Substitutions in a minibinder against Protein sidekick-1-like

The target is Protein sidekick-1-like, from Percomorphaceae.

Target sequence: MDERLMLREEAPSAPPKNIVASGRTNQSIMVQWQPPPEPQLNGVLRGYVLRYRLAGLPGDYQEKNISSPETNYCLLKDLIIWTQYQIQVAAFTGAGLGVYSSPVTEYTLQGGARGTV

Starting binder sequence: QKFRFEADLPELIKLMREAIEEFAAEGKSAELAIKLERVNENGERETVELPKPPPKSGMSAEELIELGSDRLEQIAKFIDSLGGWHMRLEVREQ

All structures and binding outcomes described here are computed rather than measured.

1. How would you describe the impact of I75L on binding, with the starting design as the reference? Positive, by prediction. Position 75 lies in the binder's second helix, and both isoleucine and leucine rest against target I80. Since the partner and the hydrophobic character are unchanged, leucine's different branching may simply fit better. I75L is carried forward in the new reference.

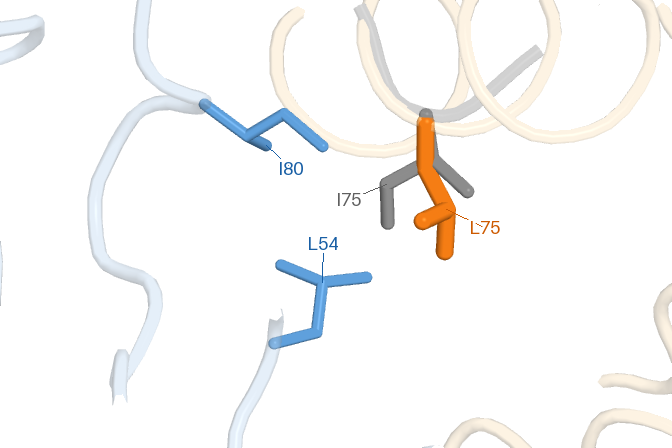
I75L with target L54 and I80, showing the old side chain in gray, the new one in orange and target residues in blue. Throughout, dashed lines are the polar contacts of just the one model drawn; the description keeps to bonds found in a majority of the models.

2. Is P54G beneficial, detrimental or neutral? Neutral, as modelled. The binder's loop proline lies against target Y107, whereas glycine only grazes Y107 and W82. The proline ring's contact appears dispensable here, and the reference stays as it is.

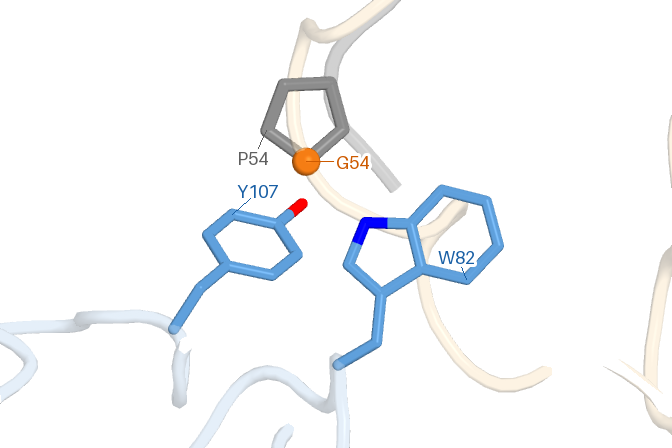
P54G with target W82 and Y107.

3. Is the K56P mutant a stronger or weaker binder than the reference? Stronger, according to the prediction. This loop lysine touches and hydrogen-bonds to target Q110. Proline settles against target W82 instead, and the backbone of binder P54 gains a hydrogen bond to that same tryptophan. Proline's rigidity may hold the loop in a shape that suits W82. K56P joins the reference.

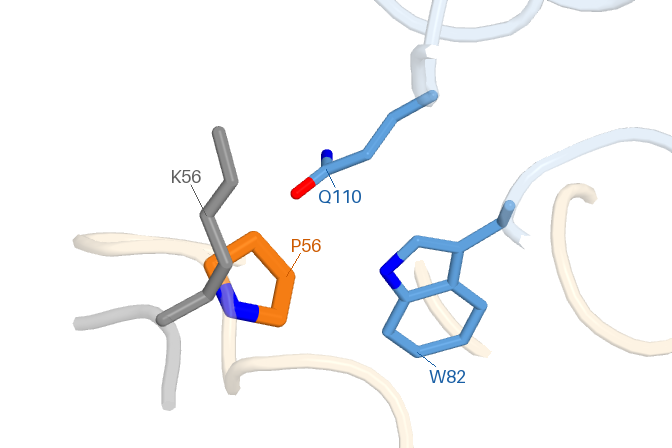
K56P with target W82 and Q110.

4. After E46R, E66R and Q74R, does the binder bind more or less avidly? Far less avidly, the prediction suggests. In the second helix, Q74 touches target I80 and I81 and hydrogen-bonds to the I81 backbone, while arginine keeps only the I80 contact. Binder R46, in the third strand, meets target P58 more fully than glutamate does, and helical R66 picks up a faint contact with target A113. Losing the glutamine's interactions is a plausible cause, but the substitutions are not tested separately. None is kept.

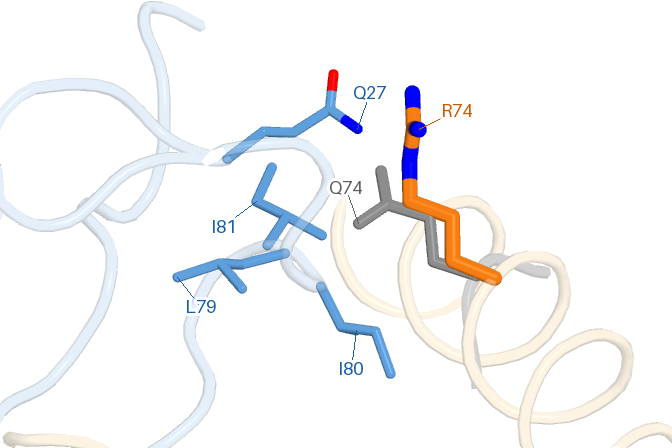
Q74R with target Q27, L79, I80 and I81.

5. What impact does S57R have on binding? A negligible one is expected. The loop serine only brushes target R114, and arginine finds no lasting partner, so little is lost or gained. The reference is unchanged.

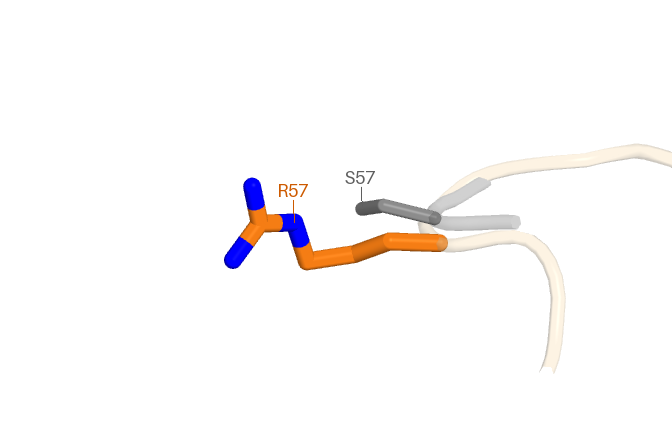
S57R, with no target residue close enough to be drawn.

6. Which label fits E66L, L67Y and W85M together: beneficial, detrimental or neutral? Detrimental, by a wide predicted margin. In the reference, helical L67 nestles against target I81, W82 and Q110, loop residue W85 covers target L57 and P58, and helical E66 has no steady partner. The mutant cannot be placed reliably on the target, so its contacts are unknown. Disturbing two hydrophobic patches at once could be responsible, though no single substitution can be blamed. All three are dropped.

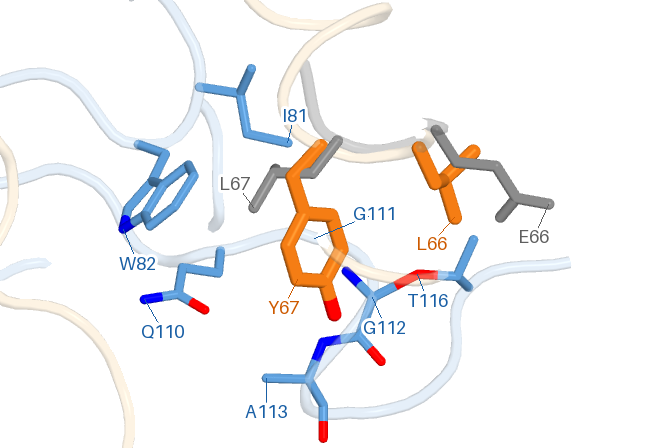
L67Y and E66L with target I81, W82, Q110, G111, G112, A113 and T116.

7. Do E46D, L64F and Q74W make a stronger or weaker binder than the reference? Weaker, as computed. Binder W74 touches target Q27 and I80 but lacks the glutamine's contact with I81 and its hydrogen bond to that backbone. In the same helix, position 64 meets target W82 as either leucine or phenylalanine, while strand position 46 gives up a marginal contact with target P58. As in mutant 4, suspicion falls on the loss of Q74, though other substitutions again accompany it. The reference stands.

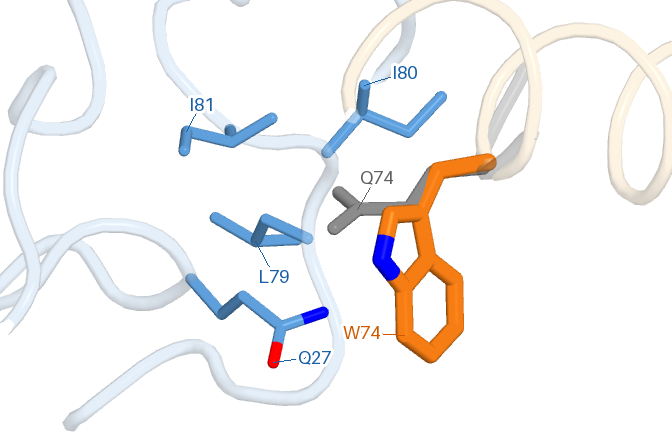
Q74W with target Q27, L79, I80 and I81.

8. Does L67Q make binding more or less avid? Much less avid, in the model. Glutamine at this helix position still reaches target W82 and Q110 and adds a hydrogen bond to the backbone of target G111, but it leaves I81. Binder P54 loses its backbone bond to target W82, and binder L82 parts from target D60. New contacts from binder M59 to target W82 and binder D70 to target I81 do not compensate. A polar amide probably fits this largely hydrophobic site poorly, and L67 stays.

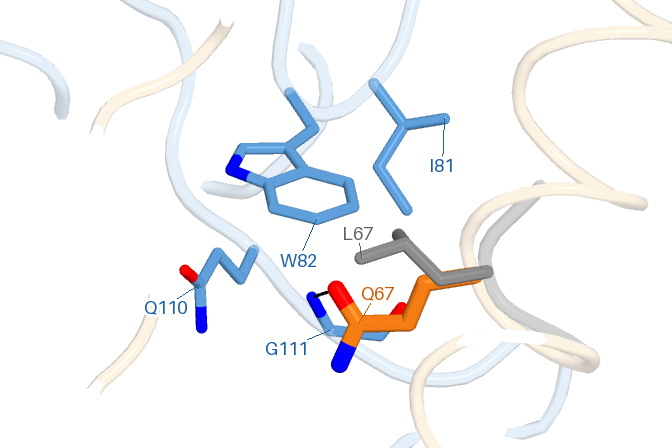
L67Q with target I81, W82, Q110 and G111.

9. How would you describe the combined impact of P56T, M59Y and L67V? Negative, by prediction. In the binder's loop, T56 abandons target W82 and only skims Q110, and P54 loses its backbone bond to W82. Binder Y59 gains a hydrogen bond to target Q110, while in the helix V67 keeps leucine's partners and D70 reaches target I81. The loop's looser hold on W82 would fit with mutant 3, but the smaller valine could also contribute. The set is discarded.

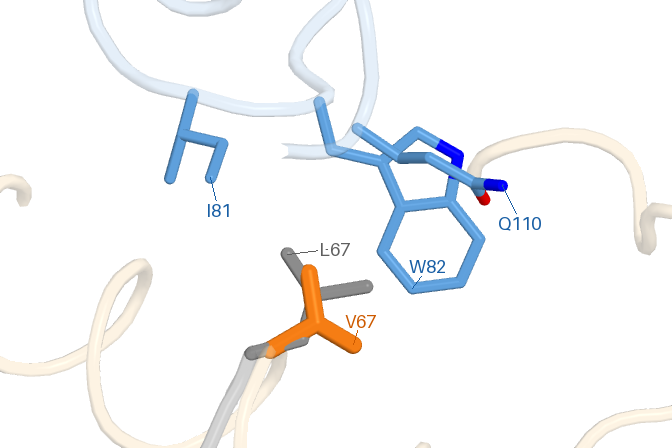
L67V with target I81, W82 and Q110.

10. Would you call E21K beneficial, detrimental or neutral? Neutral, as predicted. Position 21 is in the binder's first helix, and neither side chain engages the target steadily, which probably explains why reversing the charge matters so little. The reference keeps E21.

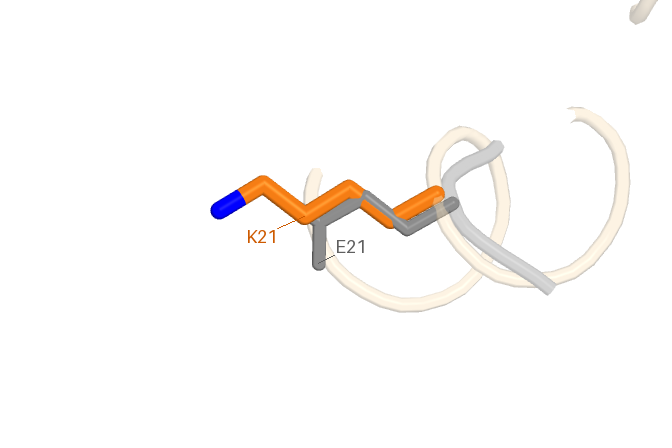
E21K, with no target residue near enough to be shown.

11. Is the L82Y mutant a stronger or weaker binder than the reference? It is predicted to be far weaker. Late in the second helix, L82 leans against target D60, whereas tyrosine hydrogen-bonds to the D60 backbone. Binder V48 and F78 gain contacts with target P58 and L57, respectively, but binder P54 loses its backbone bond to target W82. The larger ring may shift the binder at the expense of interactions elsewhere. L82 is retained.

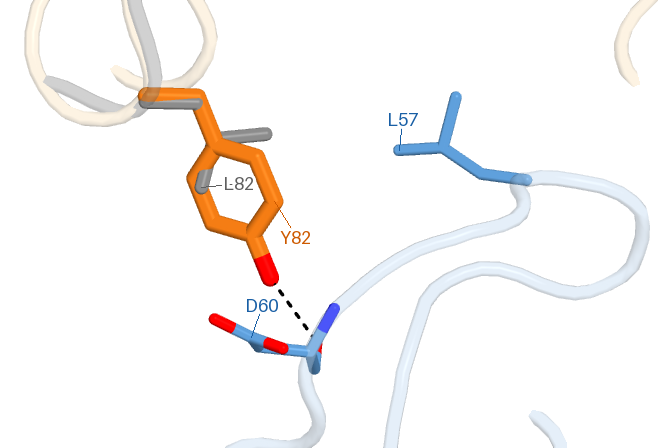
L82Y with target L57 and D60.

12. After F78M, is the target bound more or less avidly? Far less avidly, by computation. Both side chains reach from the second helix to target L54 and I80, although with methionine binder L82 loses touch with target D60. The contacts alone hardly explain so large a drop. A flat, rigid ring may fill this hydrophobic space better than a flexible chain. F78 stays.

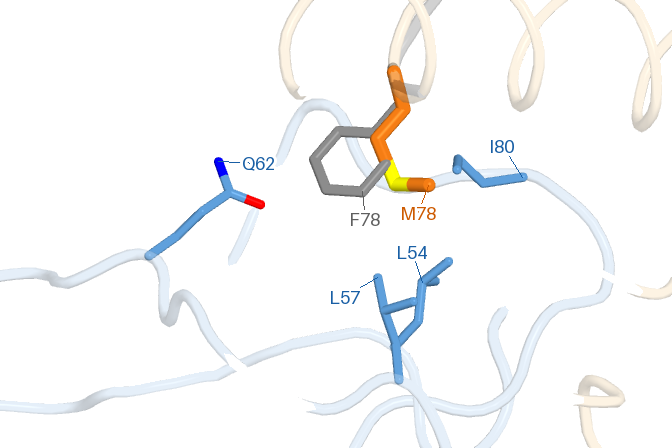
F78M with target L54, L57, Q62 and I80.

13. What is the impact of E26A, S57R and G68H together? Positive, the model indicates. Binder G68, in the second helix, has no steady partner, but histidine reaches target W82. Loop position 57 exchanges a faint contact with target R114 for a hydrogen bond from its own backbone to target Q110. Position 26, in the first helix, makes no lasting contact either way. Since S57R alone is neutral in mutant 5, the histidine is an appealing explanation, but its effect is not isolated. All three enter the reference.

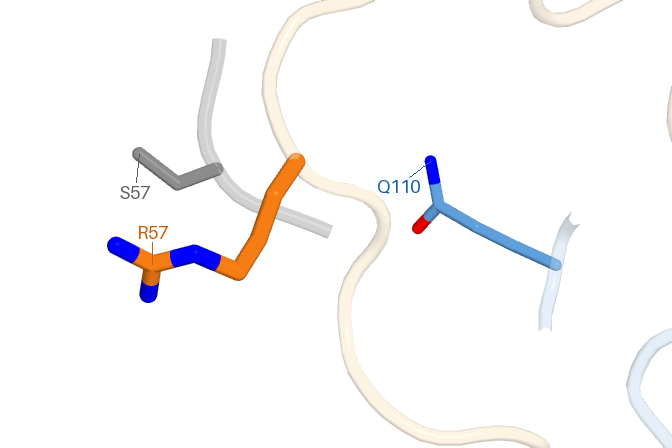
S57R with target Q110.

14. Is K35F best labelled beneficial, detrimental or neutral? Neutral, in the prediction. Neither lysine nor phenylalanine at this second-strand position holds a contact with the target, so the added hydrophobic surface seems to go unused. The substitution is not kept.

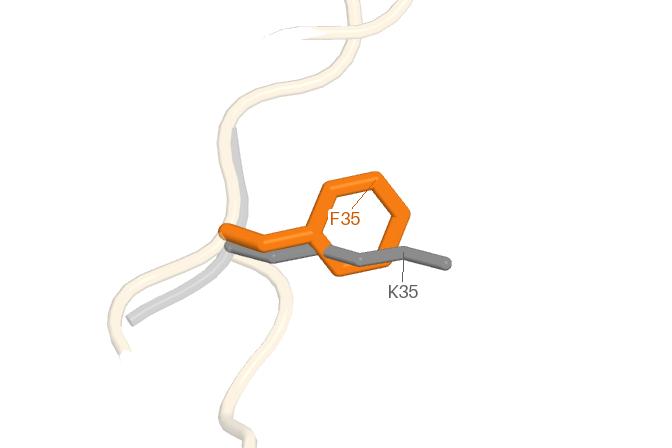
K35F, with no target residue close enough to appear.

15. Does P51S give a stronger or weaker binder than the reference? Neither; the two are predicted to be about on par. The loop proline sits against target A55. Serine forms a backbone-to-backbone hydrogen bond with A55 and touches and hydrogen-bonds to target Q84, while binder L50 and L75 gain contact with target L54. These additions bring no clear benefit, perhaps because greater flexibility and the cost of shedding water offset them. P51 remains.

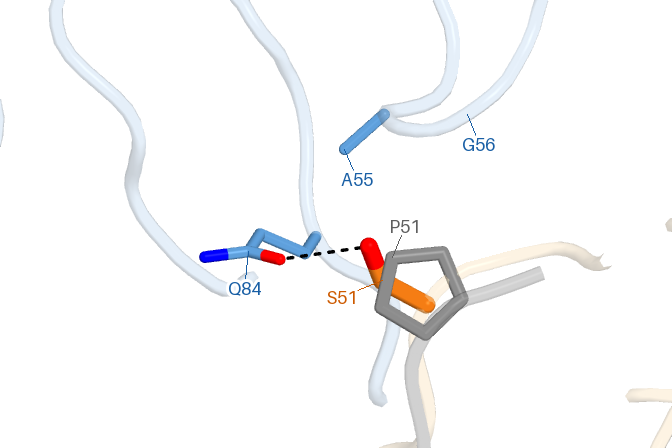
P51S with target A55, G56 and Q84.

16. With L67W, does the binder bind more or less avidly? Much less avidly, as modelled. Tryptophan keeps this helix position's contacts with target I81, W82 and Q110, adds A113 and hydrogen-bonds to the Q110 backbone. However, the binder's loop changes partners: K52 loses its backbone bond to target Y107, P53 replaces P54 against Y107, P56 moves from target W82 to Q110, and M59 meets target G112. The bulky ring seems to displace the loop, suggesting that size matters here as well as hydrophobicity. The reference keeps L67.

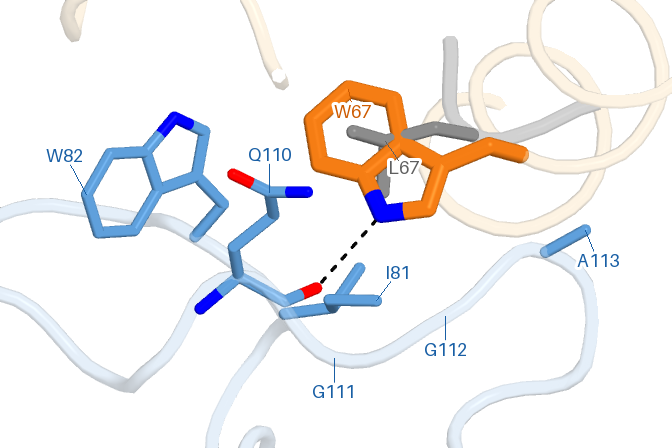
L67W with target I81, W82, Q110, G111, G112 and A113.

The best design overall is mutant 13, which carries E26A, K56P, S57R, G68H and I75L. It is predicted to bind far better than the starting design, and its interface is modelled with confidence.

Final binder sequence: QKFRFEADLPELIKLMREAIEEFAAAGKSAELAIKLERVNENGERETVELPKPPPPRGMSAEELIELHSDRLEQLAKFIDSLGGWHMRLEVREQ

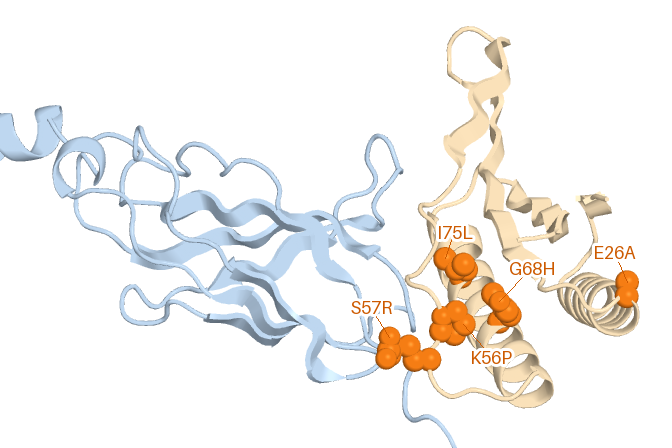
The whole final complex, with the target in pale blue, the binder in pale orange and side chains that differ from the start as orange spheres.

The predictions favor a binder whose second helix fits closely against target I80, I81 and W82. They prefer a medium-sized hydrophobic leucine at binder position 67, leucine over isoleucine at 75, an aromatic phenylalanine at 78 facing target L54 and I80, and leucine over tyrosine at 82. Polar binder residues R71 and Q74 supply hydrogen bonds to the target backbone at W82 and I81, respectively, and binder W85 covers target L57 and P58, although none of these three is tested alone.

In the binder's loop, the predictions favor proline at 56 against target W82, along with backbone hydrogen bonds from binder K52 to target Y107 and binder P54 to target W82. Binder H68 also meets that tryptophan and is favored in company with A26 and R57.

The changes to avoid, on these predictions, are a polar or bulky residue at binder position 67, methionine at 78, tyrosine at 82 and probably the replacement of Q74. Single substitutions away from the interface make little predicted difference, and a new hydrogen bond appears to be a poor trade when it disturbs the existing fit around target W82.